# Minibinder mutations against an ASCH domain-containing protein

The binder covered a helical face of the ASCH domain-containing protein, along with neighbouring loops and strands bearing aromatic and aliphatic side chains. Binder helix 3 lay across this surface, with helix 1 alongside. All structures and binding outcomes here were computed, and none came from experiment.

Target sequence: MLTFPLKKEWYEKIKSGEKTIEYREIKPYWTRRISLTVLKYGEHHWDFDKKPHIFDNFPAPCIFRLGYTKERLEAWITKIEVVDGRDTDLHIDKPVYAIHITNVTEVKQ

Starting binder: MFKRIFRKFRKRVKRAALREASAEVFKRLLREFKREYRRLKREHGVSEEEKRQFKRFAMEIAPIIYLVEFLEAQ

In silico complex, binder last:
Amino acid sequence: MLTFPLKKEWYEKIKSGEKTIEYREIKPYWTRRISLTVLKYGEHHWDFDKKPHIFDNFPAPCIFRLGYTKERLEAWITKIEVVDGRDTDLHIDKPVYAIHITNVTEVKQ
Amino acid sequence: MFKRIFRKFRKRVKRAALREASAEVFKRLLREFKREYRRLKREHGVSEEEKRQFKRFAMEIAPIIYLVEFLEAQ
């Protein structure tokens, strides 16, 4: 299951619904974890005409963690795509992963 | 028979992903899987469900190839 440690500012935006897309750099760590997620959950819904770099045969579960505390949100991934990083909250001049989320809920303690 | 071959290739794809294999490794696995599917279809025939399972698995591997190609281009 994909888990995203977030700083408080970004965590609160996901919790409130203000932020619905999480961005990550294309690096071995994320490529491996996303590949395993596609392999585990990718068989649920396929659109045969979709381009391979758009993975919208979810949902798959994910977790947002407030830093490295035990406070967390559960959510569903609806799509993973590669987008221009300049137009994202990463503000980098290269492609990035865009992870679309929905159904955000707090984990009760 | 088909289920065994399917499970074998799924394990190989998972291992390749865990080892951060190159895109060429995943392309090779997909080619091998397609070749084995065609052999089974020719020699024994395949059901409509088996055809769907083959298509689904190929469509799971193709996105992984794209992901890894983007990584290699970085």
């Amino acid at each position: 299951m994909l888990t995203f440690p977030l700083k408080k500012e970004w965590y609160e935006k996901i919790k409130s619904g203000e932020k619905t897309i999480e961005y990550r750099e294309i690096k071995p760590y994320w490529t491996r974890r996303i590949s395993l997620t596609v392999l585990k959950y990718g068989e649920h819904h396929w659109d045969f005409d979709k381009k391979p770099h758009i993975f919208d045969n979810f949902p798959a579960p994910c977790i947002f963690r407030l830093g490295y505390t035990k406070e967390r949100l559960e959510a569903w991934i609806t799509k993973i795509e590669v987008v221009d990083g300049r137009d994202t909250d990463l503000h980098i001049d290269k492609p990035v992963y865009a992870i679309h989320i929905t159904n955000v809920t707090e984990v009760k303690q | 028979m088909f289920k065994r071959i399917f499970r074998k290739f799924r394990k190989r794809v998972k291992r390749a992903a865990l080892r951060e294999a190159s895109a060429e490794v995943f392309k090779r696995l997909l080619r091998e899987f397609k070749r084995e599917y065609r052999r089974l279809k020719r020699e024994h025939g395949v059901s409509e469900e088996e055809k769907r399972q083959f298509k689904r698995f190929a469509m799971e591997i193709a996105p992984i190839i794209y992901l890894v190609e983007f990584l290699e281009a970085q």

Each mutant was built on and compared with the incumbent, the best design up to that point.

## L67W

Predicted affinity for the L67W mutant fell sharply. On helix 3, Leu67 had nestled among target Ile34, Ser35, Phe55 and Tyr97. With tryptophan the binder could not be placed reliably, suggesting that the indole was too large for this pocket.

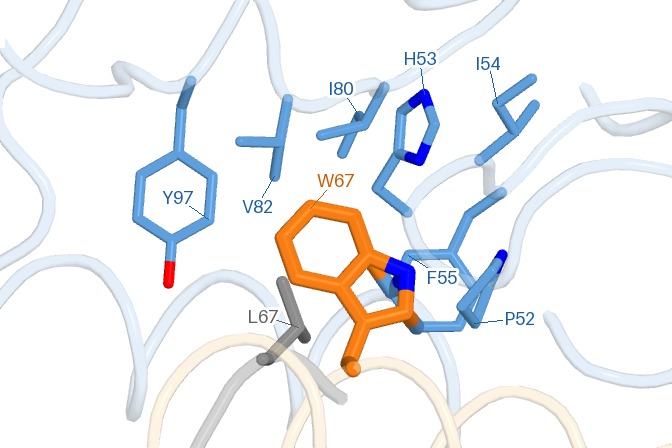
L67W, with the old side chain gray, the new one orange, and target residues including Phe55 and Tyr97 blue. The close-ups each come from a single predicted structure, whose polar contacts are dashed; the discussion ignores those that don't recur across predictions.

## P63L

Modelled binding by the P63L mutant surpassed that of the incumbent, which it replaced. Pro63 on helix 3 had touched target Trp46 and Phe55. Leucine kept Phe55 and exchanged Trp46 for target Val38 and Pro52, while binder Glu60 also reached Val38. Both the longer hydrophobic side chain and the removal of a helix-straining proline may have helped.

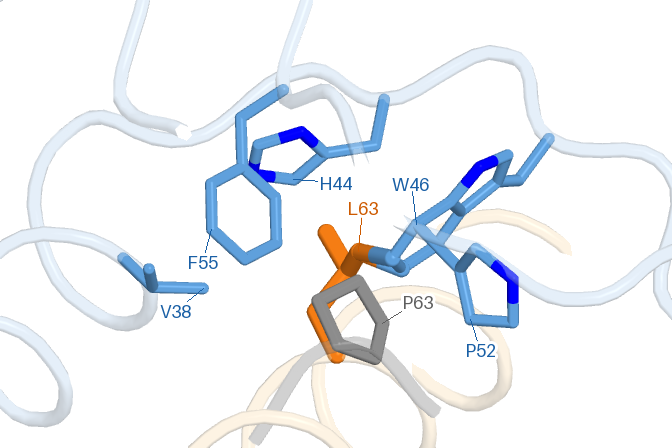
P63L beside target Val38, Trp46, Pro52 and Phe55.

## A17F

For A17F, the prediction was far worse binding. Ala17 on helix 1 had rested against target Leu36, and the mutant yielded no dependable arrangement of the complex. A rigid ring probably could not fit between the helices.

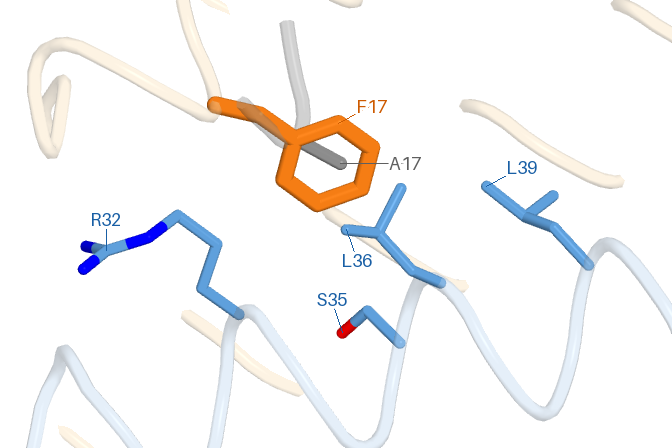
A17F facing target Arg32, Ser35, Leu36 and Leu39.

## L18F

Predicted affinity rose with L18F, which was carried forward. Leu18 on helix 1 had packed against target Leu36, whereas phenylalanine only grazed target Arg32 and Leu36, so local contacts did not explain the gain. Elsewhere, new hydrogen bonds joined binder Tyr66 to the target's Val82 backbone, and the binder's Leu67 backbone to target Tyr97.

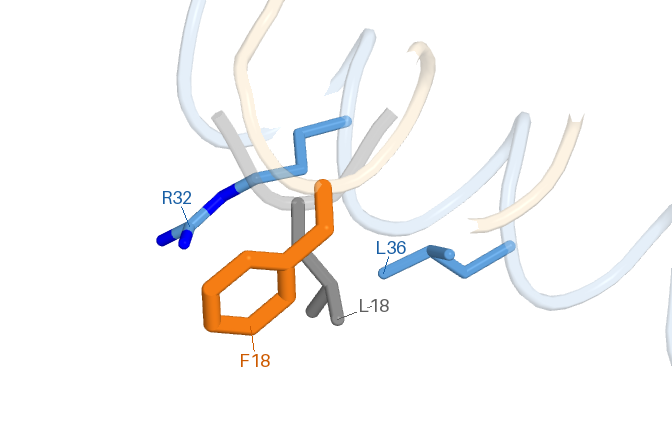
L18F near target Arg32 and Leu36.

## E20N+Y66F+F70I

Computed binding by E20N+Y66F+F70I resembled that of the incumbent, which stayed. In the binder's loop, Asn20 still touched target Arg32 but lacked the charge for a salt bridge. On helix 3, Phe66 lost the hydrogen bond and most contact with target Val82, while Ile70 kept Val82 and added target Ile26. The bond to target Tyr97 also disappeared. New packing may have offset these losses, or the polar contacts contributed little.

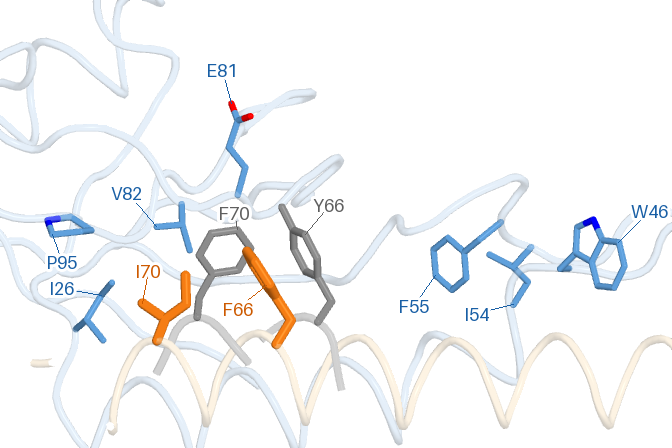
Y66F+F70I among target Ile26, Phe55 and Val82.

## L63R

The computed verdict on L63R was far worse. Binder Leu63 had lain against target Val38 and Phe55, and arginine left the binding mode uncertain. In this background, a charge beside those nonpolar groups may have been costly.

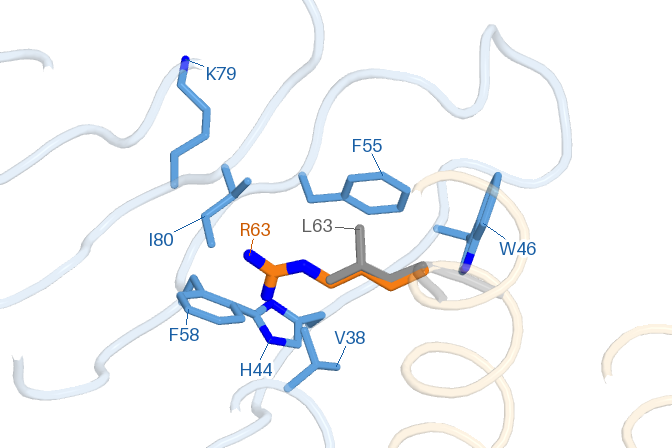
L63R laid onto the earlier design's pose, near target Val38, Trp46 and Phe55.

## R10Y+E20D+E60D

Predicted affinity stayed about level with R10Y+E20D+E60D, which was not kept. On helix 1, Tyr10 packed against target Leu39, whose backbone Arg10 had hydrogen-bonded. The binder's shorter acids retained their partners: Asp20 formed a salt bridge with target Arg32, and Asp60 on helix 3 met target Val38 and Gly42.

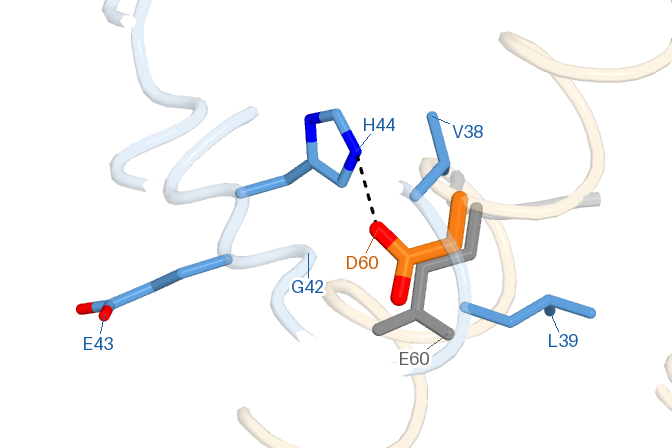
E60D beside target Val38, Gly42 and Glu43.

## E60V+L63R+F70V

In modelled binding, E60V+L63R+F70V surpassed the incumbent and took its place. Binder Val60 added target Leu39 and Glu43 to the Val38 and Gly42 contacts, plausibly suiting this greasy patch and its neighbouring acid better than glutamate had. Binder Arg63 left Val38, lay along target Pro52 and Phe55, and hydrogen-bonded to the target's Ile54 backbone. Binder Val70 touched target Ile26 as well as Val82.

Packing also shifted elsewhere, and binder Arg10 and Tyr66 lost their hydrogen bonds. Since L63R alone had fared badly, its effect apparently depended on its companions, and no single mutation could be credited.

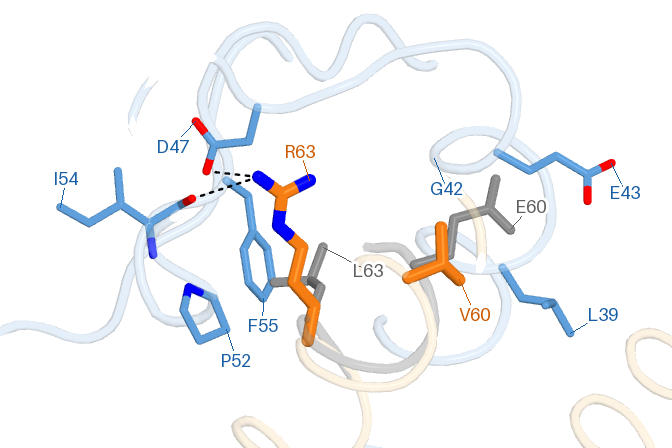
E60V+L63R with target Leu39, Glu43, Pro52, Ile54 and Phe55.

## I64K

Predicted affinity dropped steeply with I64K. Ile64 on helix 3 had sat against target Ser35, and the lysine mutant had no trustworthy placement. Its charge may have been buried without a partner.

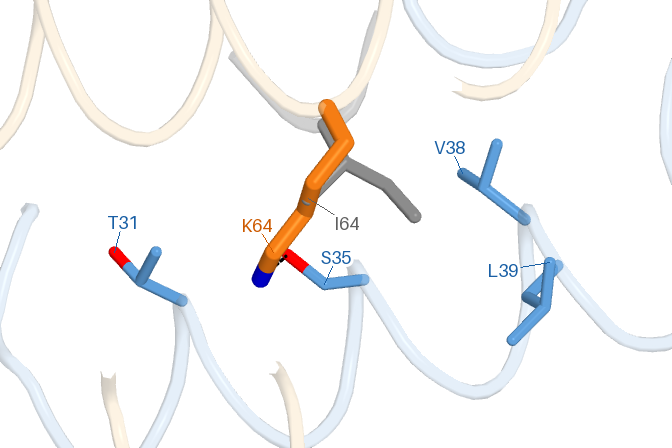
I64K near target Thr31, Ser35, Val38 and Leu39.

## Y66F

Expected binding by the Y66F mutant was close to the incumbent's, and tyrosine stayed. Binder Phe66 preserved contact with target His53 and Val82 and added Phe55. The hydroxyl, which no longer bonded to the target, appeared dispensable.

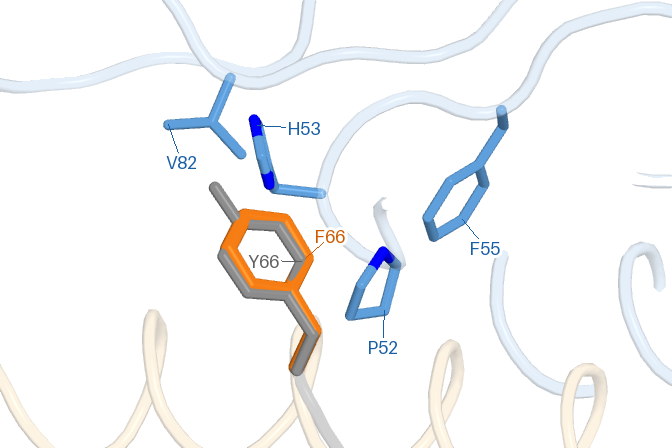
Y66F beside target His53, Phe55 and Val82.

## A62I

For A62I, the prediction was no real difference, and alanine remained. Ala62 on helix 3 had touched target Pro52, whereas isoleucine found no lasting partner. Binder Met59 also lost Pro52, while binder Ile64 gained target Val38, perhaps an even trade.

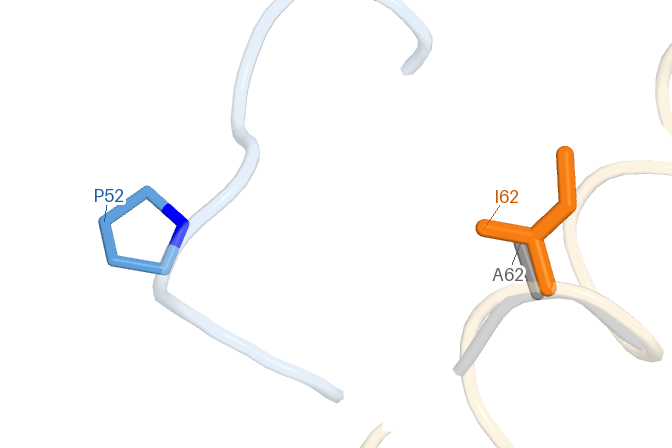
A62I near target Pro52.

## I64A

Computed affinity for the I64A mutant went down greatly. Alanine lost the contact with target Ser35. Binder Lys14 and Phe57 also parted from target Leu39, and binder Val60 from target Glu43, although binder Met59 gained target Phe48. Isoleucine's bulk probably helped seat both binder helices.

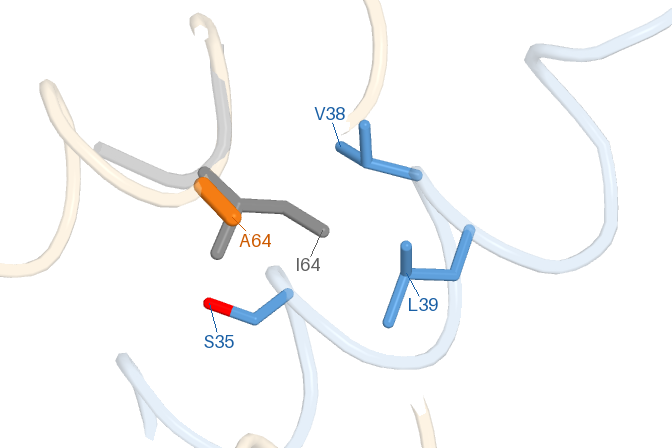
I64A facing target Ser35, Val38 and Leu39.

## L71N

Predicted binding by the L71N mutant roughly matched the incumbent's, and leucine was retained. Near the end of helix 3, Asn71 kept target Ile26, Pro28 and Thr31, lost Lys27, and hydrogen-bonded to Thr31. That bond may have compensated for reduced hydrophobic contact.

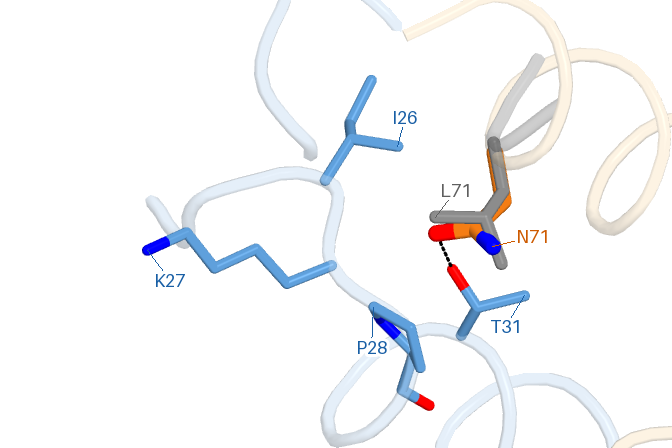
L71N with target Ile26, Lys27, Pro28 and Thr31.

## A17I

The computed verdict on A17I was little change, and it was not adopted. Binder Ile17 reached target Arg32, Ser35 and Leu39 in addition to Leu36, while binder Glu20 stopped packing against Arg32. The site evidently had room for an aliphatic branch but did not reward it.

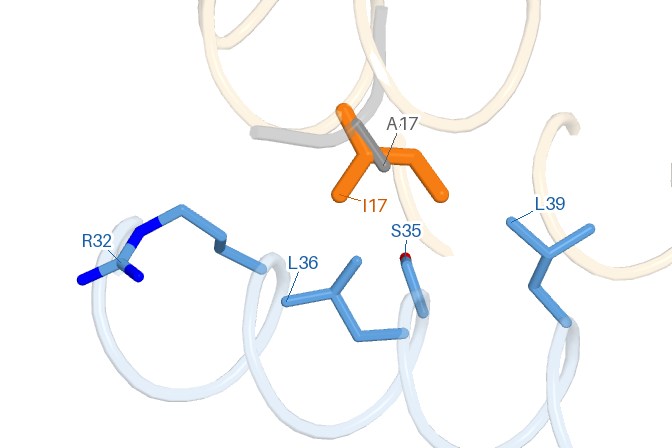
A17I facing target Arg32, Ser35, Leu36 and Leu39.

## R63A

Predicted affinity held about steady with R63A, leaving the incumbent in place. Binder Ala63 merely brushed target Val38, giving up target Pro52, Phe55 and the Ile54 hydrogen bond. Arginine's contacts therefore seemed to bring little net benefit.

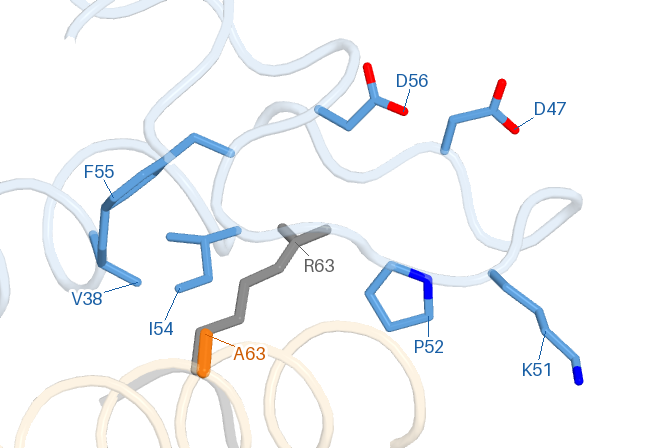
R63A near target Val38, Pro52, Ile54 and Phe55.

## A17W+R63Y+I64Q

Modelled binding by A17W+R63Y+I64Q trailed far behind the incumbent's. Binder Trp17 and Gln64 both hydrogen-bonded to target Ser35, and binder Tyr63 spread over target Val38, Trp46 and Pro52 through Phe55. However, the bond to target Ile54 and the salt bridge to target Arg32 vanished. The single mutants cast suspicion on binder positions 17 and 64, but the causes could not be separated.

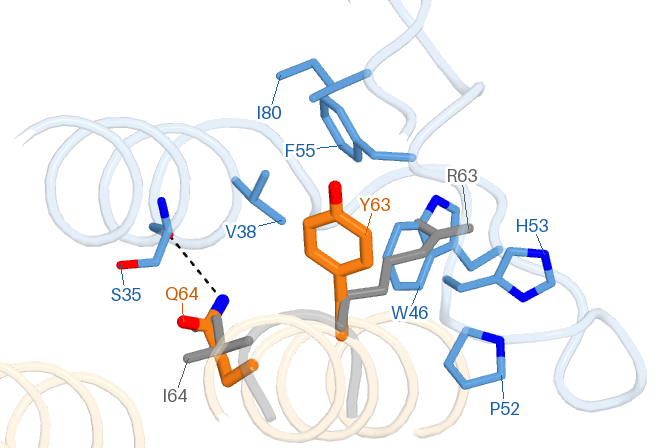
R63Y+I64Q among target Ser35, Val38, Trp46 and Phe55.

## E20K+R56F+V70L

For E20K+R56F+V70L, the prediction was worse binding. Binder Lys20 put a positive charge beside target Arg32, where a salt bridge had been. On helix 3, Phe56 kept target Glu43 and traded Trp46 for His44, while binder Leu70 retained target Ile26 and Val82. Charge repulsion was a plausible cause, though it was not tested alone.

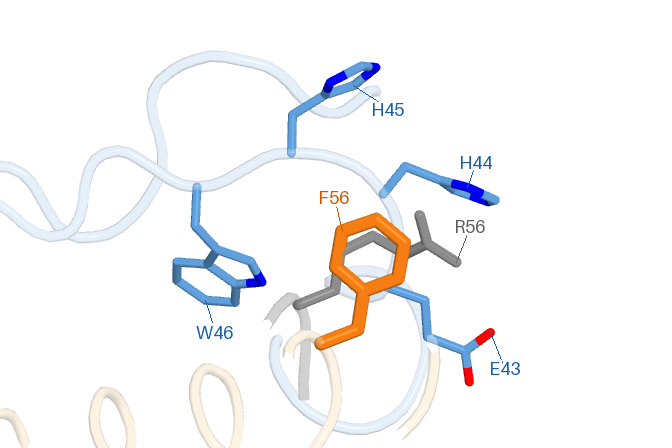
R56F beside target Glu43, His44 and Trp46.

## The best design: L18F+E60V+P63R+F70V

The E60V+L63R+F70V mutant, which also carried L18F, ranked highest. Its interface was confidently modelled, and its predicted binding was far better than the starting binder's.

Final sequence: MFKRIFRKFRKRVKRAAFREASAEVFKRLLREFKREYRRLKREHGVSEEEKRQFKRFAMVIARIIYLVEVLEAQ

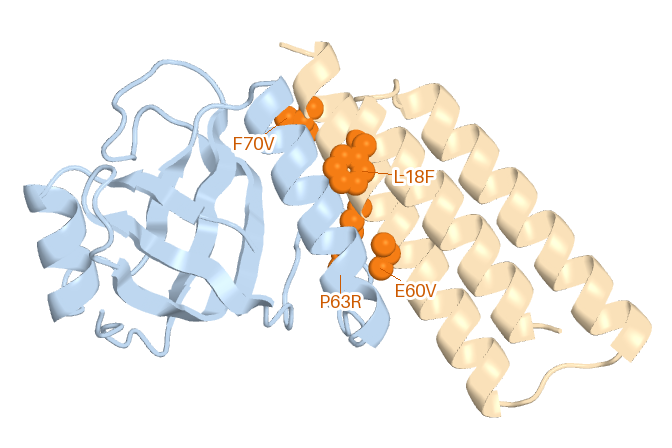
The final complex, with the target pale blue, the binder pale orange, and side chains differing from the start as orange spheres.

## What the target favored

The predictions favored a hydrophobic core on binder helix 3, with Ile64 against target Ser35 and Leu67 beside target Phe55 and Tyr97. Valines at binder positions 60 and 70 did well within a combined mutation, and phenylalanine beat leucine at 18. Binder position 63 depended on context: leucine beat proline, while arginine was tolerated only alongside those valines, where alanine did about as well. Binder positions 62, 66 and 71 accepted isoleucine, phenylalanine and asparagine, respectively.

On the binder, the predictions argued against tryptophan at 67, a charged or very small residue at 64, and aromatic rings at 17, where alanine or isoleucine fitted. More tentatively, they favored an acidic or neutral side chain over a positive one at binder position 20, opposite target Arg32.